# A nanobody against TonB, mutation by mutation

The target was TonB from Pseudomonadota, a protein that energizes transport across the bacterial outer membrane. The binder was a 120-residue nanobody. All structures and binding outcomes described here are computer predictions, and none was measured.

Target sequence: MQHAFHRALNVAAIAAAMALSQPVFAGNPIKRVDPVYPAEAARAGTTGYVEVEYSVGPDGKVTDVSVVDAKPGRVFVAAAVKAVKQWEFAPGESHGKVKLEFKL

Starting nanobody: QVQLQESGGGLVQPGGSLRLSCTASESPFIIYYMGWYRQISGKERELVARILLGDGDADYSDSVKGRFTITRDNTKNTVYLQMNSLKRGDTAVYYCNARAVRSSSRREIWGQGTQVTVSS

Backbone model:
């Protein structure tokens, strides 16, 4: 049954509190792309998370995504990075951090 | 500790081609990006191409789009940069780069660099 793969996780913008190491804290994205749950992970019932930091350029587009933590292994990393790369924010350089959970 | 083994490079005429390769050593770190940066003499190091190892999605600088192609072979922990239609402005030292993470510890790993020279 393929129902588990459609549980694209709520993109949890809950990591907004990590601004202490950044000169300008990004607010909520104005365009959010949800990560695509990897099909093999969904079939296997695998859950996990990816925590990323990201940089926002003057035009509000994400210019860099760096993985801070991930579990299990690389399973969700590409999905998380690919999604956050497509996020857009209000104009102005900033930085942010988010934990993306992958649950079924 | 991830180590990168680079190969390829050399001297080529304008319009020619080269293929670079980079192999990452086995490591407890999760390597998720691999690719190349280059340093053109007198300039800062700049992204050339990088690939997400998990799904093969690739980023290219505008200056190389359509001429360079990055590919991966995850079974060999190796990425390849096919450089076609080389121009004199592509002359640079090319550095393999990997981004990795383990238990909230981040690593960015650099190769020793490979000279590419485009000259007649």

Residues are numbered sequentially along each chain, without an antibody numbering scheme.

The starting design lay across a helix, a loop and neighboring strands of TonB. Its CDR1 reached the target's G73 and R74 in the loop, V67 in a strand, and V77, V81 and K85 in the helix. CDR2 lay mainly along that helix, offering leucine to the target's A78 and V81 and aspartates to K82 and K85. CDR3 followed the target strand from D64 to V68 and extended to E53.

Each variant was made from, and compared with, the best design up to that point, called the parent sequence.

## 1. D57E

In CDR2, D57 formed a salt bridge with the target's K85. Lengthening it to glutamate worsened predicted binding, and the mutation was dropped.

E57 rested against the target's K82 and paired with that lysine instead. The charge was unchanged, so the extra reach and flexibility may have been the drawback.

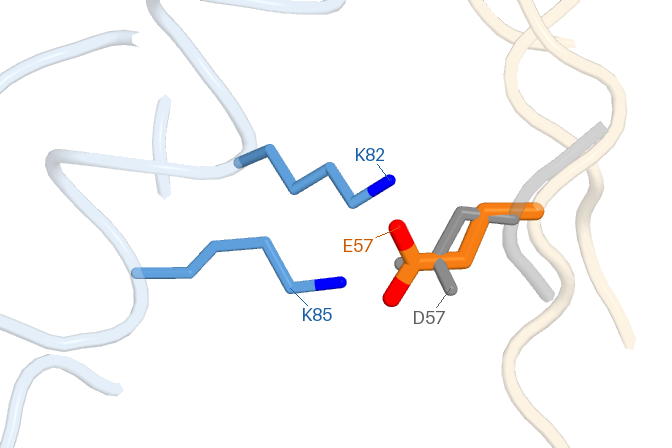
D57E beside the target's K82 and K85, with the old side chain in gray, the new one in orange and target residues in blue. Each close-up shows one of several predicted models, with close polar atoms joined by dashes; the discussion ignores those that don't recur across predictions.

## 2. V101M and S104N

In CDR3, V101 lay against the target's V67 and V68, while S104 made a backbone-to-backbone hydrogen bond with V68. The binder with V101M and S104N was predicted to outbind the parent by a wide margin, and it became the new parent sequence.

M101 kept the valine contacts and extended to the target's D69 and A70, while N104 preserved the backbone bond. The binder's L52 and D57 gained contact with the target's K82. Salt bridges from R50 to the target's D64 and from D57 to K85 disappeared, as did R106's contact with the target's V67. Methionine's longer nonpolar chain plausibly covered more of the strand, but neither mutation was tested alone.

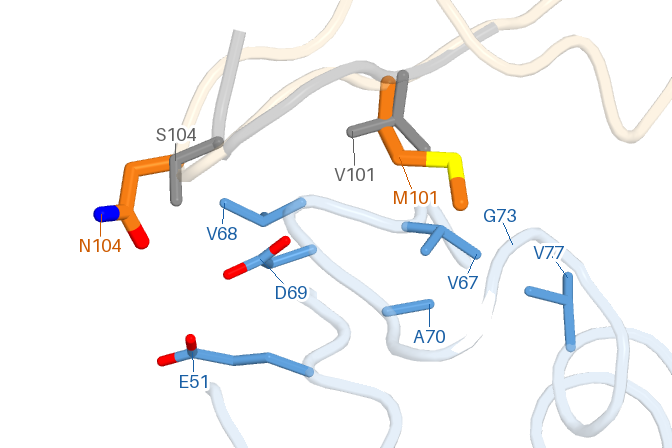
V101M and S104N with the target's E51, V67, V68, D69, A70, G73 and V77.

## 3. L52E and S105Y

L52 in CDR2 sat against A78, V81 and K82 of the target helix, and S105 in CDR3 shared a backbone hydrogen bond with the target's V68. Carrying L52E and S105Y, the nanobody fell far short of the parent in modelled binding, and both mutations were discarded.

E52 retained only A78, and Y105 merely grazed V68. The binder's Y33 lost the target's V81 and L53 lost R74, although R50 moved away from the target's K85 and paired again with D64. A carboxylate on a largely nonpolar patch was a likely liability, but the tyrosine may also have contributed.

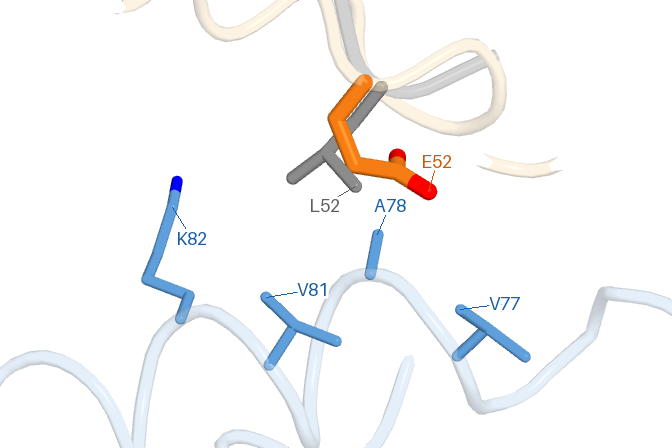
L52E with the target's V77, A78, V81 and K82.

## 4. L52M

Here L52, the leucine on the target's A78, V81 and K82, became methionine. Predicted binding worsened greatly, so the leucine stayed.

M52 touched V77, A78 and V81 but left K82. The binder's D57 also lost K82, and M101 lost the target's A70. Nonpolar character alone was apparently insufficient, and leucine's branched shape may have seated the loop better on the helix.

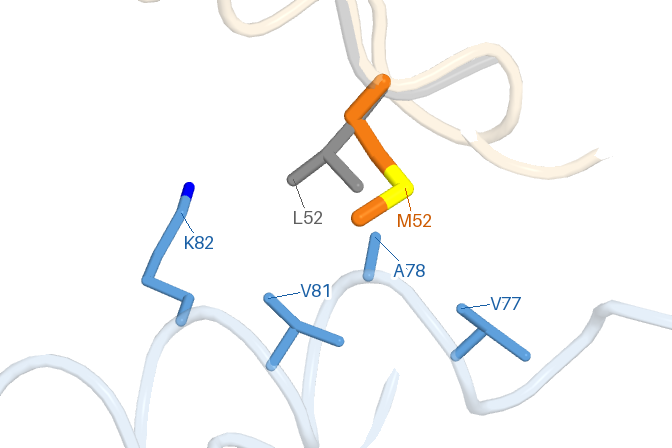
L52M with the target's V77, A78, V81 and K82.

## 5. R102Y

R102 in CDR3 only brushed the target's V68. The binder with R102Y was expected to underperform the parent and was set aside.

Y102 found no lasting contact. The binder's N104 lost its backbone bond to V68, and I30 lost the target's R74. The arginine's own contacts did not explain the result, which may have reflected a shift in the loop.

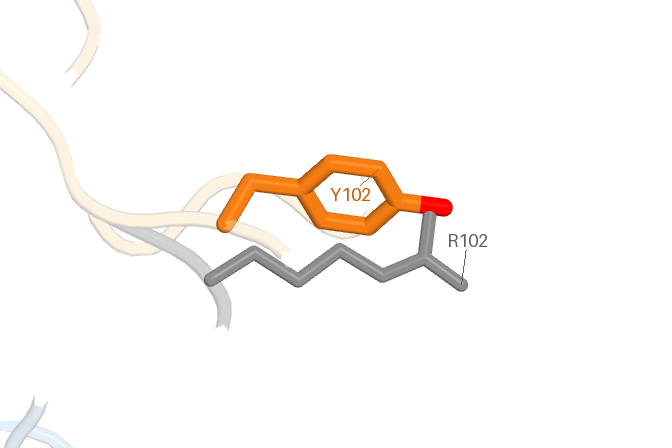
R102Y, with no target residue close enough to be drawn.

## 6. Y32D

Y32 in CDR1 lay against the target's V67 and V77 and hydrogen-bonded to the V67 backbone. With aspartate there, computed binding was far poorer than the parent's, and tyrosine was retained.

The variant could not be placed reliably on TonB. Tyrosine offered a ring for the valines and a hydroxyl able to reach the backbone, and a short, charged side chain probably replaced neither.

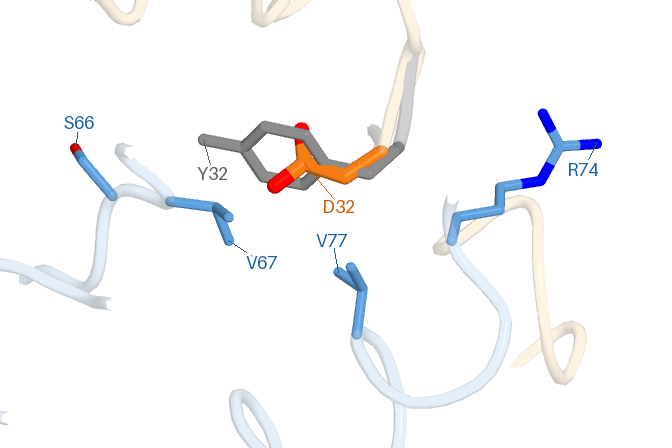
Y32D laid onto the parent's pose, with the target's S66, V67, R74 and V77.

## 7. D55L and N104S

D55 in CDR2 touched the target's A78 and formed a salt bridge with K82, while N104 held its backbone bond to the target's V68. With D55L and the reversion N104S, predicted binding worsened sharply, and neither was kept.

No dependable binding arrangement emerged. Leucine could not pair with a lysine, whereas serine had supported the backbone bond in the starting design. Losing the acid was therefore a plausible cause, though the effects were not separated.

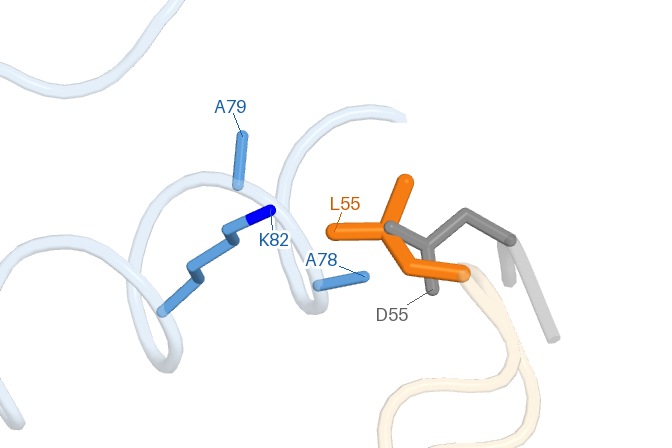
D55L with the target's A78, A79 and K82.

## 8. R99F and R106F

In CDR3, R99 paired with the target's D64 and hydrogen-bonded to the V65 backbone. R106 paired with the target's E53 and both touched and hydrogen-bonded to S66. The binder with phenylalanine at both positions was predicted to bind far less well than the parent and was rejected.

Its position on the target was uncertain. Phenylalanine supplies neither positive charge nor side-chain hydrogen bonds, so it was probably a poor partner for this acidic, polar surface.

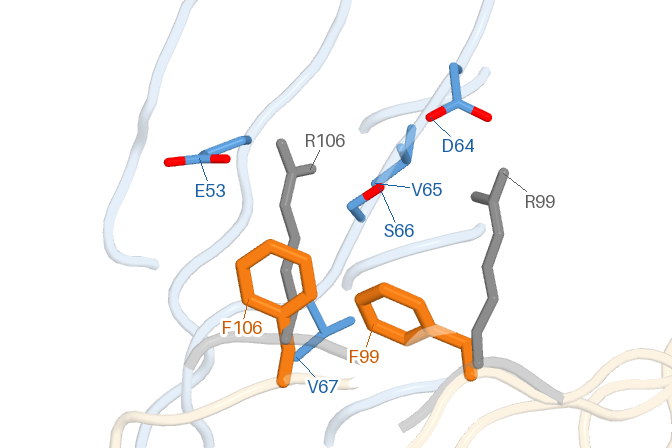
R99F and R106F laid onto the parent's pose, with the target's E53, D64, V65, S66 and V67.

## 9. I30T

I30 in CDR1 rested on G73 and R74 of the target loop. Carrying threonine there, the nanobody outperformed the parent in modelled binding and became the new parent sequence.

T30 kept R74 and gave up G73. No added contact explained the gain, but a smaller, more polar residue that was still branched may have suited a site beside a charged loop residue.

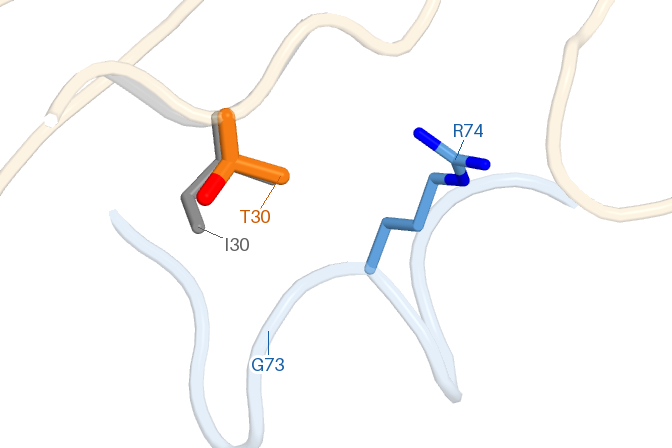
I30T with the target's G73 and R74.

## 10. N104S and E108D

In this parent, N104 touched the target's D69 as well as bonding to the V68 backbone. E108, also in CDR3, had no persistent target contact. With N104S and E108D, predicted binding declined, and the parent stood.

S104 kept the backbone bond but lost D69, and D108 remained off the interface. The missing contact may have mattered, although an indirect effect of position 108 was also possible.

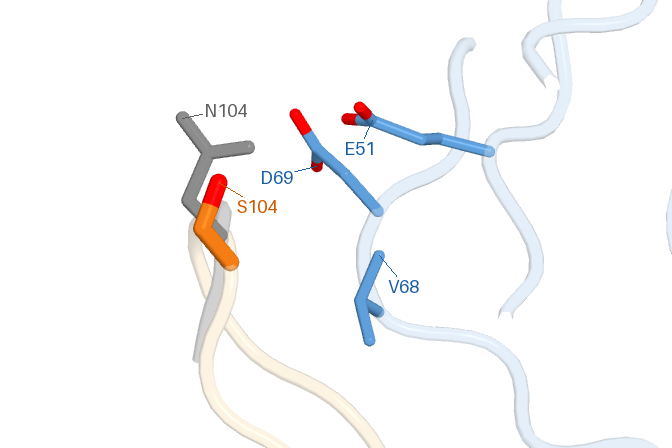
N104S with the target's E51, V68 and D69.

## 11. R99Q and N104S

This variant altered R99, partner of the target's D64 and V65, and N104, partner of V68 and D69. The binder with R99Q and N104S was expected to bind less well than the parent and was not carried forward.

Q99 only skimmed V65, and S104 again kept just the backbone bond. Neutral glutamine could not form the salt bridge to D64, which probably contributed, though the blame could not be divided.

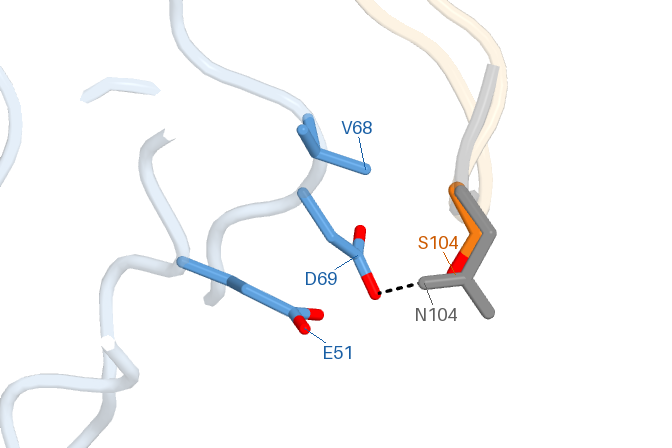
N104S with the target's E51, V68 and D69.

## 12. E108D

E108, which had no regular partner on TonB, was now shortened to aspartate on its own. The resulting nanobody fell far below the parent in computed binding, so glutamate remained.

D108 also stayed clear of the target, yet the binder's N104 lost the target's V68 and D69, and R106 lost its salt bridge to E53. E108 may have helped hold CDR3 in shape. The drop had been milder alongside N104S, so that reversion could not simply be blamed for the outcome of variant 10.

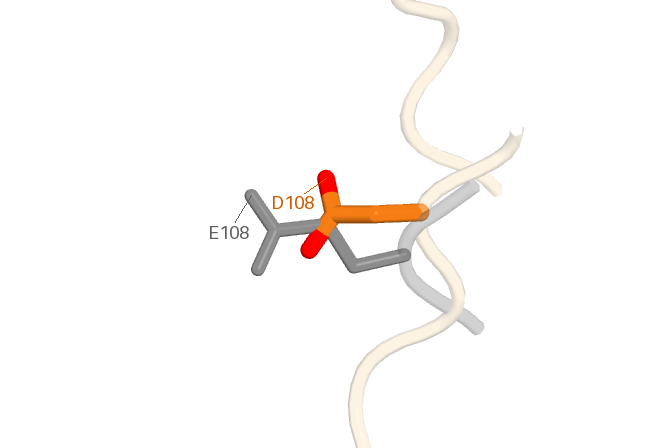
E108D, with no target residue close enough to be drawn.

## 13. R99H and R106N

R99 engaged the target's D64 and V65, and R106 formed a salt bridge with the target's E53. With R99H and R106N, predicted binding deteriorated greatly, and both arginines were retained.

H99 made no stable contact, and N106 only lightly touched the target's E53, S66, V67 and V68. The binder's N104 also lost the target's D69. Polarity without arginine's length and charge seemed inadequate, at least with both positions changed.

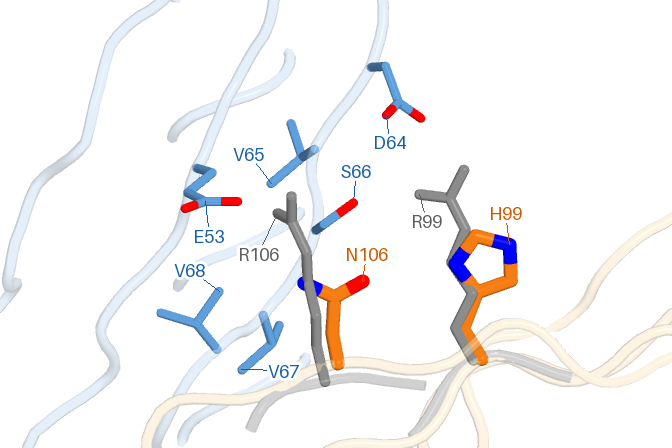
R99H and R106N with the target's E53, D64, V65, S66, V67 and V68.

## 14. R99I

Here R99 alone, with its salt bridge to the target's D64 and hydrogen bond to V65, was replaced. The binder with isoleucine was predicted to trail the parent by a long way and was discarded.

The variant had no trustworthy placement on the target. This mutation isolated position 99 and supported the inference that a long, positively charged hydrogen-bond donor was important there.

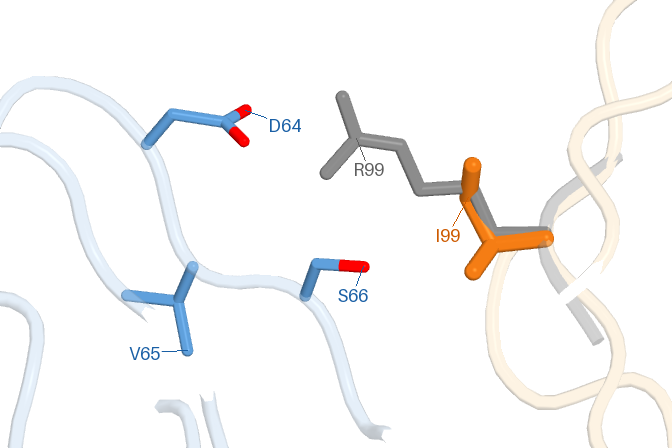
R99I laid onto the parent's pose, with the target's D64, V65 and S66.

## 15. S105N

S105 made a backbone hydrogen bond with the target's V68. Carrying asparagine, the nanobody roughly matched the parent in modelled binding, and the parent sequence was kept.

N105 made only glancing contact with V68. The binder's R106 gained the target's V67 and V68, while Y33 lost its hydrogen bond to the target's K85 and N104 lost D69. These gains and losses may have balanced.

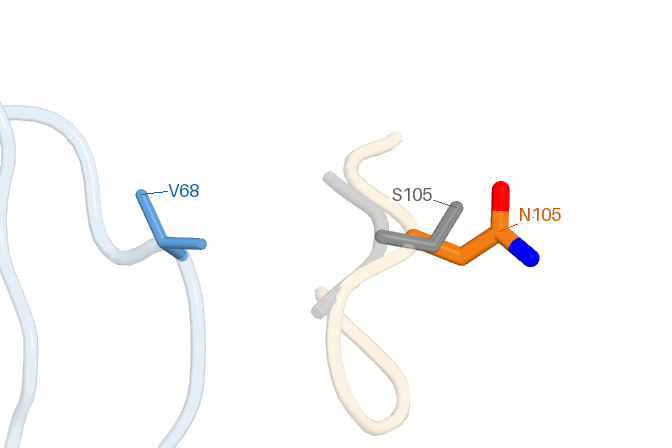
S105N with the target's V68.

## 16. Y32H

Y32, which covered the target's V67 and V77 and bonded to the V67 backbone, became histidine. Predicted binding worsened greatly, and the mutation was dropped.

As with aspartate, the complex could not be modelled with confidence. Histidine kept a ring but was shorter and more polar, suggesting that the site needed tyrosine's reach and nonpolar surface.

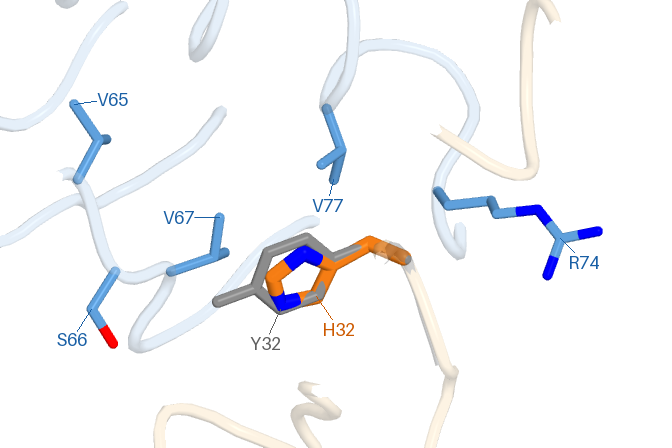
Y32H laid onto the parent's pose, with the target's V65, S66, V67, R74 and V77.

## 17. L53K

The binder's L53 in CDR2 lay against the target's R74. The binder with L53K was expected to underperform the parent severely and was not adopted.

No convincing bound arrangement was found. Leucine could rest against the arginine without a charge conflict, whereas lysine probably introduced repulsion.

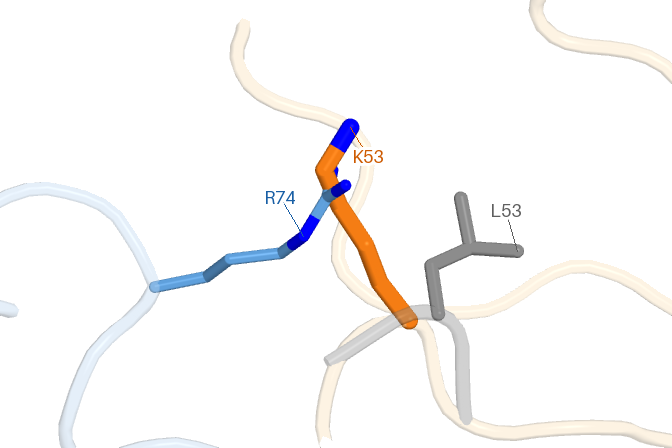
L53K laid onto the parent's pose, with the target's R74.

## The final design

The best design was variant 9, carrying I30T, V101M and S104N. It was predicted to bind far better than the starting nanobody, and its interface was modelled with confidence.

Final nanobody: QVQLQESGGGLVQPGGSLRLSCTASESPFTIYYMGWYRQISGKERELVARILLGDGDADYSDSVKGRFTITRDNTKNTVYLQMNSLKRGDTAVYYCNARAMRSNSRREIWGQGTQVTVSS

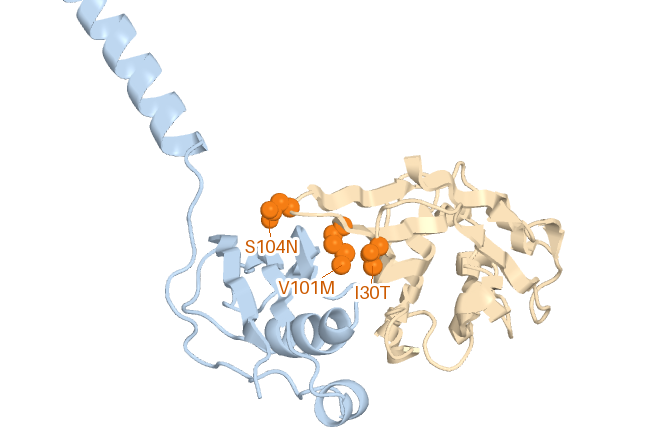
The whole final complex, with the target in pale blue, the binder in pale orange and the side chains that differ from the start as orange spheres.

## What TonB wanted from a binder

Along the target strands, the predictions favored arginine at binder position 99 for D64 and the V65 backbone. They also favored arginine at 106 for E53, although that position was never changed alone. Methionine at 101 and asparagine at 104 were favored as a pair, covering the target from V67 to A70 and bonding to the V68 backbone. Position 105 tolerated asparagine as well as serine.

Between strand and helix, the predictions favored tyrosine at binder position 32 for the target's V67 and V77. On the helix, they preferred leucine at 52 for A78 and V81, with aspartates near the target's K82 and K85. Aspartate did better than glutamate at 57, while the support for it at 55 came from a double mutant. Beside the target's R74, threonine at 30 and leucine at 53 were favored.

The predictions argued against adding positive charge next to the target's R74, removing the CDR3 arginines, or putting a shorter, more polar residue at 32. They also warned against assuming that similar side chains were interchangeable, as at 52, or that residues with little or no target contact, such as the binder's R102 and E108, were free to change.